# A helical minibinder on a bacterial four-helix bundle

The starting design is a 76-residue minibinder that lays its first two helices against a bacterial four-helix bundle protein.

Target sequence: MTLPNTPEAKVIRNQITKSGTSVEANYREGNRARSKADFKNKIKICESEASETQYWLEVIVEANWLSREKVKPEHGECSELRAIFTSIGKKF

Starting binder sequence: MSLSFFLRLLRKGAQLVLEALEKEGIDWELMGEIMPSVMDIVVKYARKGESEEIVEEAMKEIKEKIKELIEKKRAQ

Structure prediction before any mutation:
């Protein structure tokens, strides 16, 4: 995914990278859940980060930096991730 | 590592976790061990490249890790 090399696009690129990888950071480095409630909260955070990533992808499309077709793969993966994390959270 | 490829591996790995949870009756404590392990594998393979072979290897390793952790819990 390639954005214009402008200050505005650079900020959005950084936000997308942060939100897209925050799911991994939530579980990294022995940062394991300390209680059932904490585990459920970590799952909710994962859902939120996927939604934030989708939000930034939608902003890119509205700014006409990329077409909807160009961001569709990432947007679709985030939709699937949200559904999966919702399902996992419901089991507890 | 592209965002698209990372998200794809993460989605596939998370799907394998959900499938195991539906099949095995995994409690939240064991999930707390499985999720970080799967995330480590996703990151490891996302850094190797973006081929379908890497996807297949990642999924195989994730399946094996999930099975390993379930069996380890049962041995306690």
């Amino acid at each position: 995914m390639t954005l214009p090399n402008t200050p505005e696009a650079k900020v959005i690129r950084n936000q997308i990278t942060k939100s897209g990888t925050s799911v991994e950071a939530n579980y990294r480095e022995g940062n394991r859940a300390r209680s059932k409630a904490d585990f459920k909260n970590k799952i909710k955070i994962c859902e939120s980060e996927a939604s934030e990533t989708q939000y930034w992808l939608e902003v890119i499309v509205e700014a006409n930096w990329l077409s909807r077709e160009k961001v569709k793969p990432e947007h679709g993966e985030c939709s699937e991730l949200r559904a999966i994390f919702t399902s996992i959270g419901k089991k507890f | 590592m592209s965002l698209s490829f990372f998200l794809r591996l993460l989605r596939k790995g998370a799907q394998l976790v959900l499938e195991a949870l539906e099949k095995e009756g995994i409690d939240w404590e064991l999930m707390g061990e499985i999720m970080p392990s799967v995330m480590d594998i996703v990151v490891k393979y996302a850094r190797k490249g973006e081929s379908e072979e890497i996807v297949e290897e990642a999924m195989k390793e994730i399946k094996e890790k999930i099975k390993e952790l379930i069996e380890k819990k049962r041995a306690q």

Binder helix 1 runs along the target's C-terminal helix, with Leu7 by the target's Glu74, Arg11 in a salt bridge with its Glu77, and Leu18 and Leu21 against its Ile88. From binder helix 2, Trp28 and Met31 cover the target's Phe39 and Phe92, while Met35, Pro36 and Met39 gather around its Tyr27.

All structures and binding effects here are model predictions, and experiments might show otherwise. Each mutant carries swaps in the binder and is compared with the parent, the best design up to that point.

## The hydrophobic face and its rim

M31D/M39E is predicted to weaken binding severely. In the parent, Met31 rests on the target's Phe39 and Phe92, and Met39 on its Val23, Glu24 and Tyr27. The mutant has no reliable docked structure. Burying carboxylates against nonpolar surface is probably costly, and Glu39 could also repel the target's Glu24.

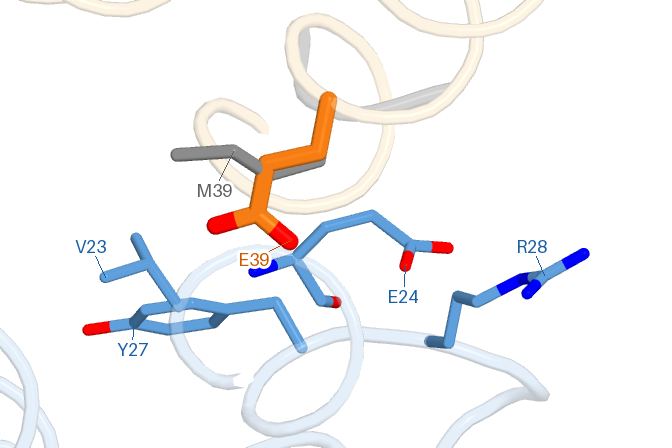
M39E laid onto the parent's pose near Val23, Glu24, Tyr27 and Arg28, with the old side chain gray, the new one orange and target residues blue. The close-ups each come from a single predicted structure, whose polar contacts are dashed; the discussion ignores those that don't recur across predictions.

With L7F/W28L, computed binding goes down sharply. Phe7 leaves the target's Glu74 and Glu77 for its Thr53 and Leu81. Leu28 still meets the target's Phe39 and Phe92 but cannot reach Ala33 and Arg34 as tryptophan does. Losing the broad indole ring is a plausible cause, although the two swaps are not separated.

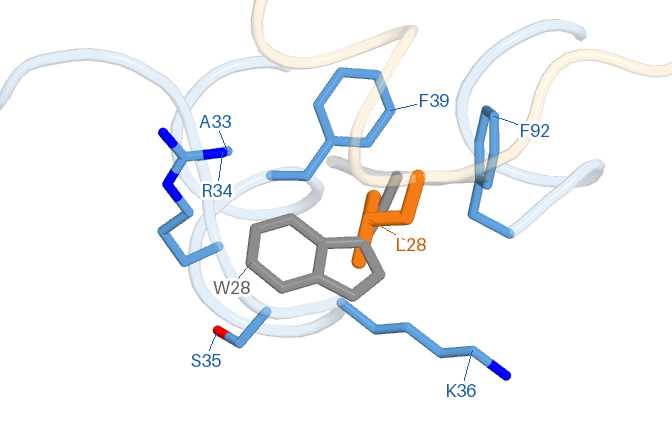
W28L beside target residues Ala33 to Lys36, Phe39 and Phe92.

R11P/E33I is predicted to be very harmful. The binder's Arg11 pairs with the target's Glu77 and lies along Glu80 and Leu81, whereas proline merely contacts Glu77. Ile33 settles against the target's Arg32, which glutamate only grazes. The likelier problem is the proline, which removes a salt bridge and, lacking a backbone NH, tends to disrupt a helix.

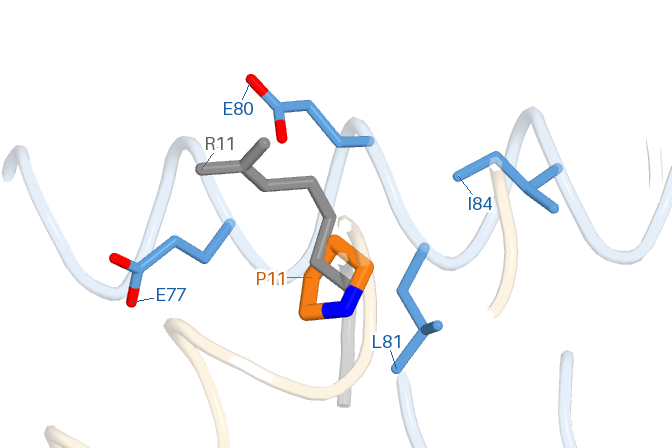
R11P with the target's Glu77, Glu80, Leu81 and Ile84.

E22K/R47G leaves computed binding essentially unchanged. Binder position 22 only brushes the target's Lys91, whichever charge it carries. Gly47 removes a positive charge near the target's Arg28, with no evident net benefit. Charges on the rim may matter little because water screens them.

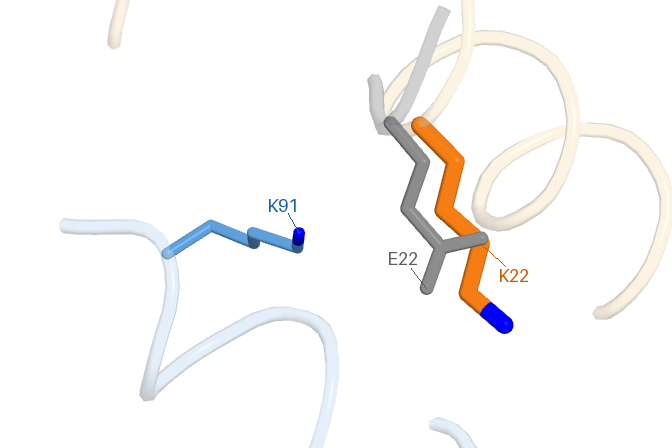
E22K next to the target's Lys91.

For L18M/M31K, the modelled interface deteriorates badly. The parent's Leu18 lies on the target's Ile84, Ser87 and Ile88, and its Met31 on Phe39 and Phe92, but the mutant cannot be placed with confidence. Methionine is a mild replacement for leucine, so suspicion falls on Lys31. Charges of both signs at that position have now accompanied an uncertain pose.

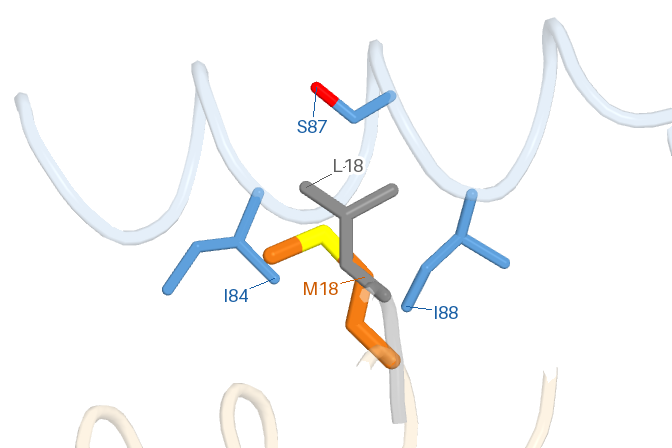
L18M with the target's Ile84, Ser87 and Ile88.

L21V/M31G is predicted to be harmless. Val21 keeps the target's Lys91 and Phe92 but lets go of Ile88, and Gly31 hardly reaches Phe39. Neighbors appear to compensate: the binder's Val17 picks up Ile88, its Met35 reaches Ile43 and its Met39 reaches Phe85. Position 31 seems to tolerate lost bulk much better than added charge.

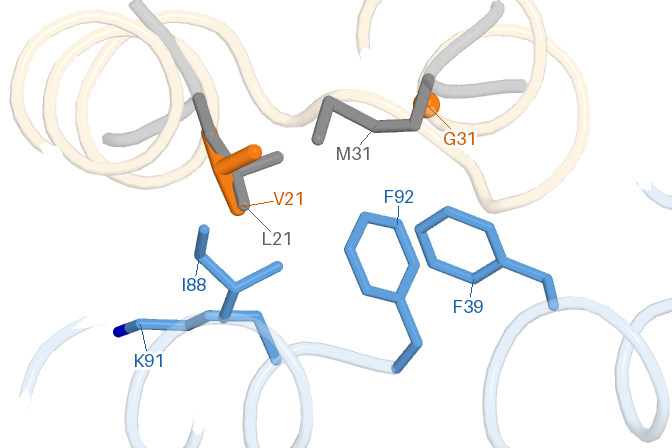
L21V/M31G with the target's Phe39, Ile88, Lys91 and Phe92.

## Around the target's Tyr27 and along helix 1

M35S/P36F is predicted to impair binding. Ser35 still touches the target's Tyr27, though with far less nonpolar surface to offer than methionine. Phe36 lies against the target's Arg28 and Asn31, away from the tyrosine that proline contacts. Thinner cover for Tyr27 may explain the loss, as might an awkward fit of the new ring.

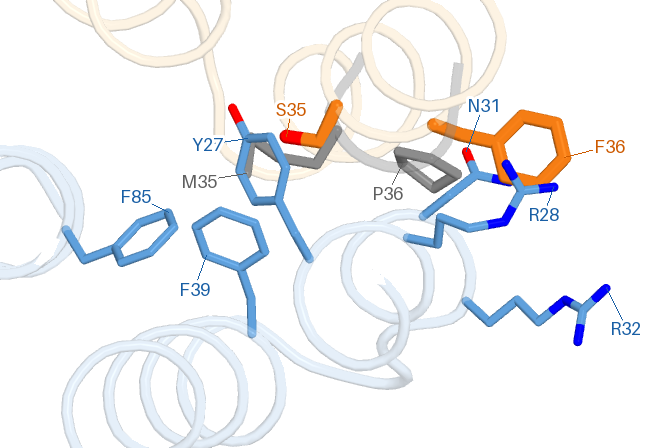
M35S/P36F with the target's Tyr27, Arg28, Asn31 and Phe39.

With G13D/A14S, the modelled interface improves. Gly13 has no lasting contact, whereas Asp13 hydrogen-bonds to the target's Tyr27, whose hydroxyl is a natural partner for a carboxylate. Ser14 stays on the target's Ile84, as alanine does. The binder's Leu10 also gains Tyr27 and its Met35 gains Phe39 and Ile43, while a few other contacts lapse, including that of Pro36 with Tyr27. The new bond and repacking probably account for the gain, though neither swap is tested alone. This mutant becomes the parent.

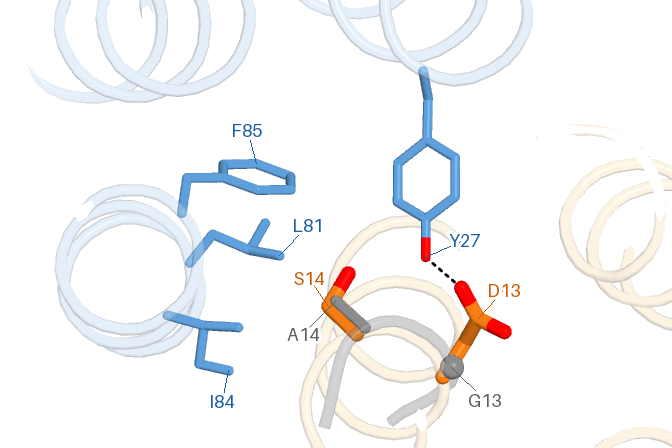
G13D/A14S with the target's Tyr27, Leu81, Ile84 and Phe85.

Computed binding goes down with L3V/D27V. Val3 keeps leucine's contact with the target's Ile16, and loop position 27 of the binder remains at the fringe of the target's Phe92. The binder's Leu7 slips off Glu74 and Glu77, while its Ser4 gains a hydrogen bond to Glu74. These shifts offer no clear explanation.

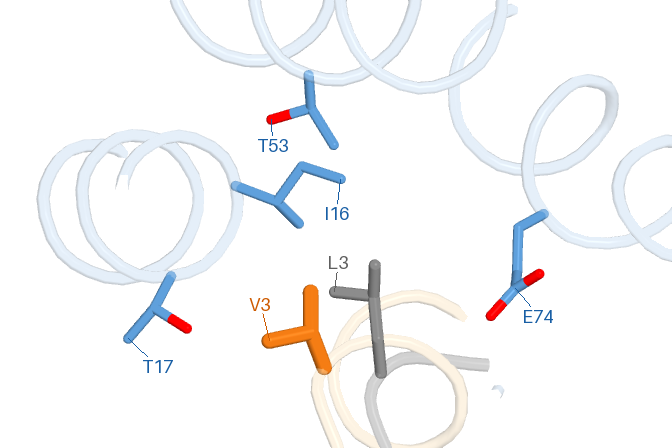
L3V near the target's Ile16, Thr17, Thr53 and Glu74.

S4H/L7Y has no appreciable effect on the modelled interface. His4 adds the target's Pro73 to serine's contact with Glu74. Tyr7 trades the target's Glu74 and Glu77 for Cys78, Leu81 and a hydrogen bond to Thr53. A ring can apparently fit here, which points toward W28L as the main trouble in L7F/W28L.

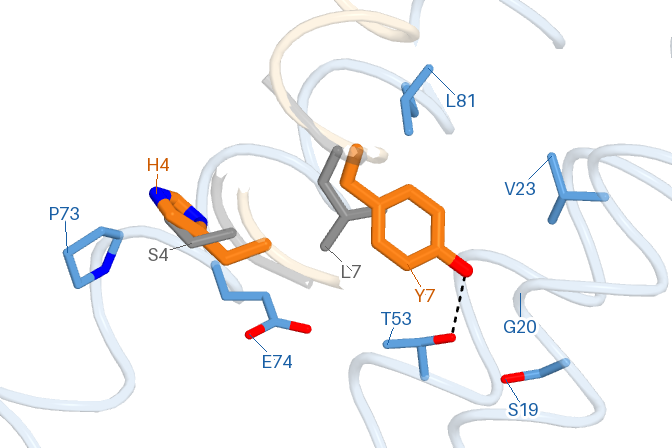
S4H/L7Y with the target's Thr53, Pro73, Glu74 and Leu81.

S14M/M35Y is predicted to impair binding greatly. Met14 extends beyond the target's Ile84 to Leu81 and Phe85. Tyr35 keeps the target's Tyr27 but exchanges Phe39 and Ile43 for Cys46. Meanwhile, the binder's Asp13 and Leu10 both lose their hold on Tyr27. The added bulk seems to disturb the arrangement around that ring.

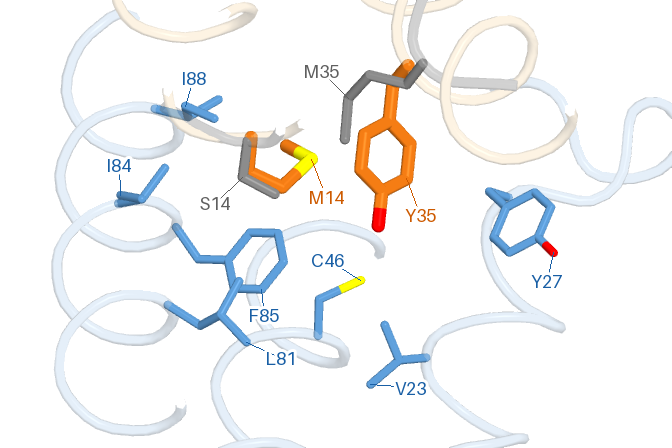
S14M/M35Y with the target's Tyr27, Cys46, Leu81, Ile84 and Phe85.

L7Q/P36A is predicted to be neutral. Gln7 leaves the target's Glu74 and Glu77 and only skims Thr53 and Leu81, while the binder's Arg11 gains a salt bridge to Glu80. Ala36 meets the target's Arg28 and Asn31 just as the parent's proline does. Neither the leucine nor the proline ring looks essential.

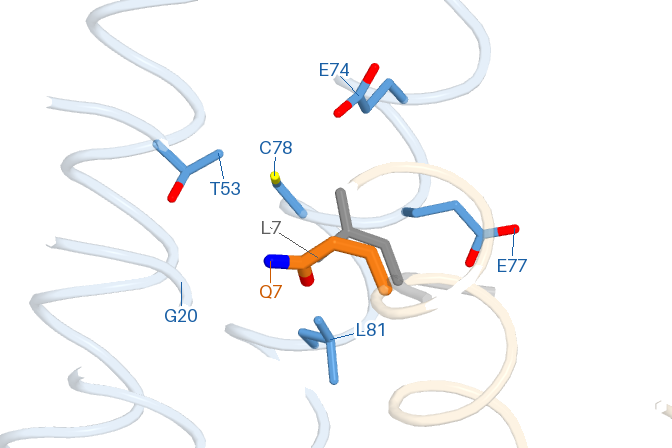
L7Q near the target's Thr53, Glu74, Glu77 and Leu81.

The modelled interface deteriorates markedly with F6G/M35W. Gly6 gives up a faint contact with the target's Gly20 and Glu24. Trp35 retains methionine's partners, adds the target's Gly30 and Asn31, and hydrogen-bonds to its Tyr27 backbone. Yet the binder's Pro36 loses Arg28 and its Met39 loses Glu24. The indole may crowd its neighbors, or glycine may loosen helix 1; extra contacts at one position do not guarantee a better whole.

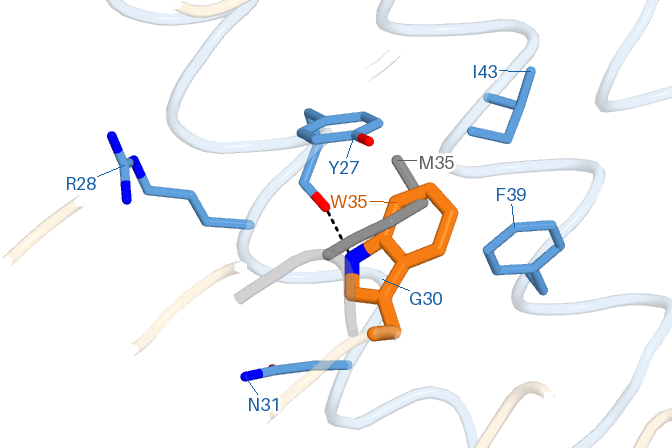
M35W with the target's Tyr27, Gly30, Asn31, Phe39 and Ile43.

D27E/V38I is predicted to be strongly harmful, conservative as both swaps are. The binder's Glu27 loses aspartate's slight touch on the target's Phe92. In the parent, Val38 rests on the target's Tyr27, but Ile38 only grazes Arg28. The contacts hardly explain so large a drop. Aspartate often caps the start of a helix, and both replacements of Asp27 accompany losses, so it may help shape the binder.

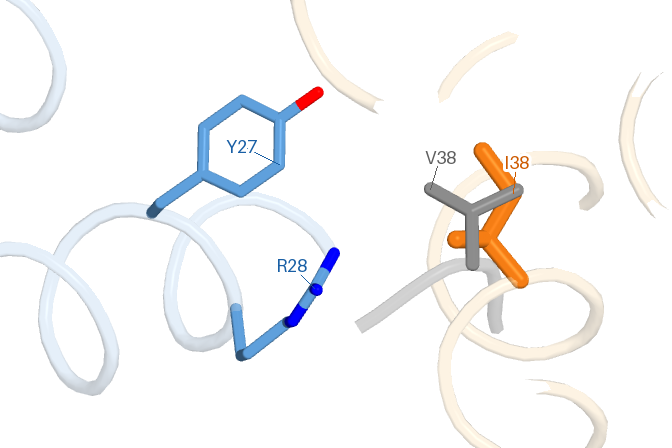
V38I with the target's Tyr27 and Arg28.

## The target's C-terminal end and the turn near Asn31

Computed binding falls steeply with Q15V/L21Y. Binder position 15 stays at the margin of the target's Ile84. Tyr21 hydrogen-bonds to the backbone of the target's Lys91 but leaves Ile88, as does the binder's Leu18. Since Val21 also leaves Ile88 without harm, the wider displacement may be what matters, perhaps forced by the ring. Valine's poor helix propensity at position 15 could contribute.

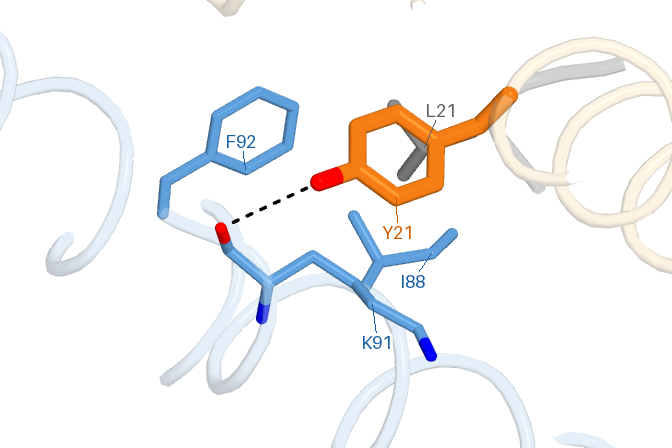
L21Y with the target's Ile88, Lys91 and Phe92.

M31V/P36S is predicted to strengthen binding. Val31 preserves methionine's contacts with the target's Phe39 and Phe92 using a smaller, still nonpolar side chain. Where proline simply leans on the target's Arg28 and Asn31, Ser36 hydrogen-bonds to the backbone of Arg28, Gly30 and Asn31, and to the Asn31 side chain. A helix end exposes backbone groups that suit a small hydroxyl. Given the neutral result with Ala36, these bonds are a likely source of the gain, though Val31 may share in it. Both swaps pass into the new parent.

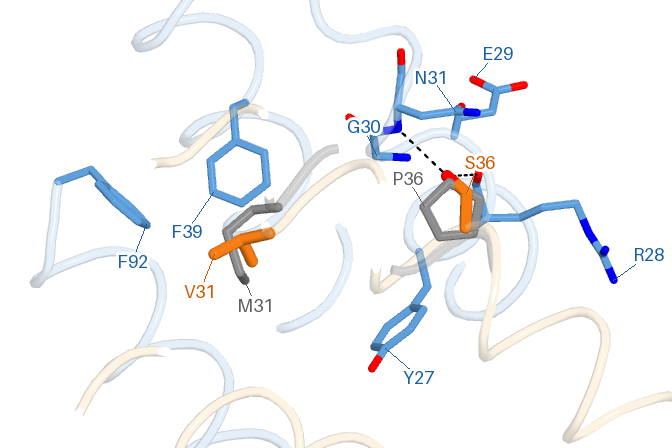
M31V/P36S with the target's Arg28, Gly30, Asn31, Phe39 and Phe92.

Q15R/L21A makes little difference to computed binding. Arg15 forms a salt bridge with the target's Glu80 and lies on Ile84, which glutamine barely reaches. Ala21 loses the target's Ile88 and only skims Lys91 and Phe92. Gain and loss may cancel, or both may be minor.

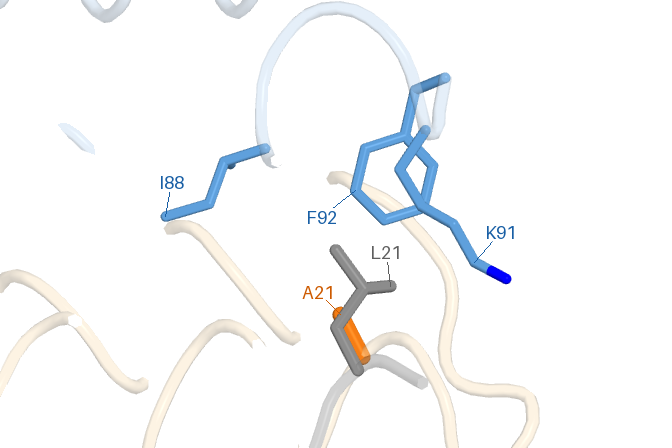
L21A with the target's Ile88, Lys91 and Phe92.

W28M/G32Y is predicted to weaken binding greatly. Met28 keeps the target's Lys36, Phe39 and Phe92 but loses Ala33 and Ser35. Tyr32 contacts the target's Asn31 and hydrogen-bonds to its Ala33 backbone, in place of glycine's backbone-to-backbone bond with Asn31. The binder's Val31 also loses Phe92. Again a smaller residue at position 28 accompanies a large loss, though a ring at position 32 may itself prevent a close approach.

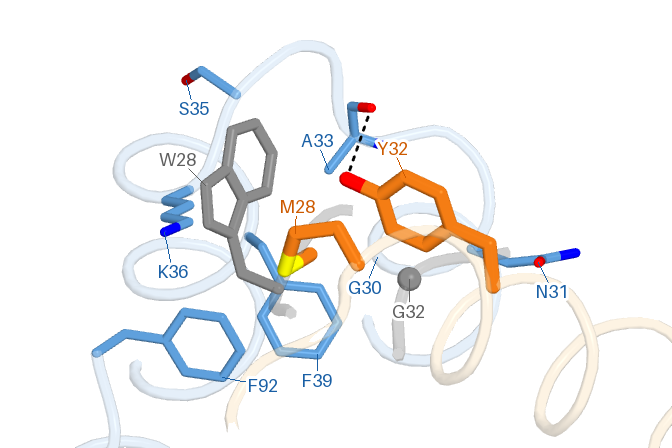
W28M/G32Y with the target's Asn31, Ala33, Ser35, Phe39 and Phe92.

L21A/E33Q is predicted to be harmless. Ala21 again withdraws from the target's Ile88 and barely meets Lys91 and Phe92, and binder position 33 remains at the edge of the target's Asn31. With no Arg15 to compensate, this suggests that the bulk of Leu21 is dispensable.

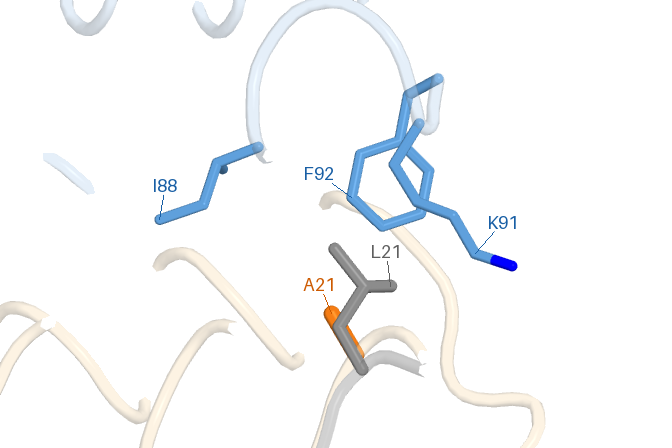
L21A beside the target's Ile88, Lys91 and Phe92.

## What this target wants

The best design overall is G13D/A14S/M31V/P36S, which has a confidently modelled interface and is predicted to bind far better than the starting design.

Final binder sequence: MSLSFFLRLLRKDSQLVLEALEKEGIDWELVGEIMSSVMDIVVKYARKGESEEIVEEAMKEIKEKIKELIEKKRAQ

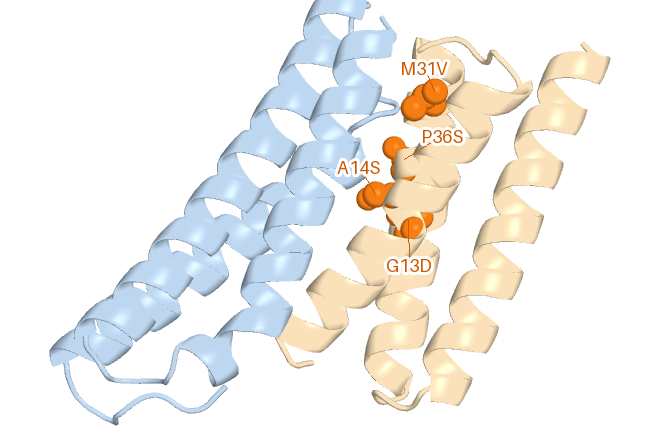
The whole final complex, with the target pale blue, the binder pale orange and side chains that differ from the start as orange spheres.

The predictions favor a nonpolar core edged with well-placed hydrogen bonds, although paired swaps leave individual contributions uncertain. On helix 2, they favor the broad ring of Trp28 and an uncharged residue such as Val31 over the target's Phe39 and Phe92. Flexible Met35 and Met39 flank the target's Tyr27, while Gly32 and Ser36 are small enough to bond with the backbone around its Asn31. On helix 1, the preferred pattern is Asp13 bonded to the target's Tyr27, a small residue at 14, Leu18 on its Ile84 and Ile88, and Arg11 facing its Glu77.

Binder positions 4, 7, 22 and 47 appear permissive, and position 21 accepts smaller side chains. The predictions argue against charge at 31 or 39, proline at 11, a smaller residue at 28 and replacement of Asp27. They also disfavor added bulk at 14, 21, 32, 35, 36 and 38, even where it brings new contacts.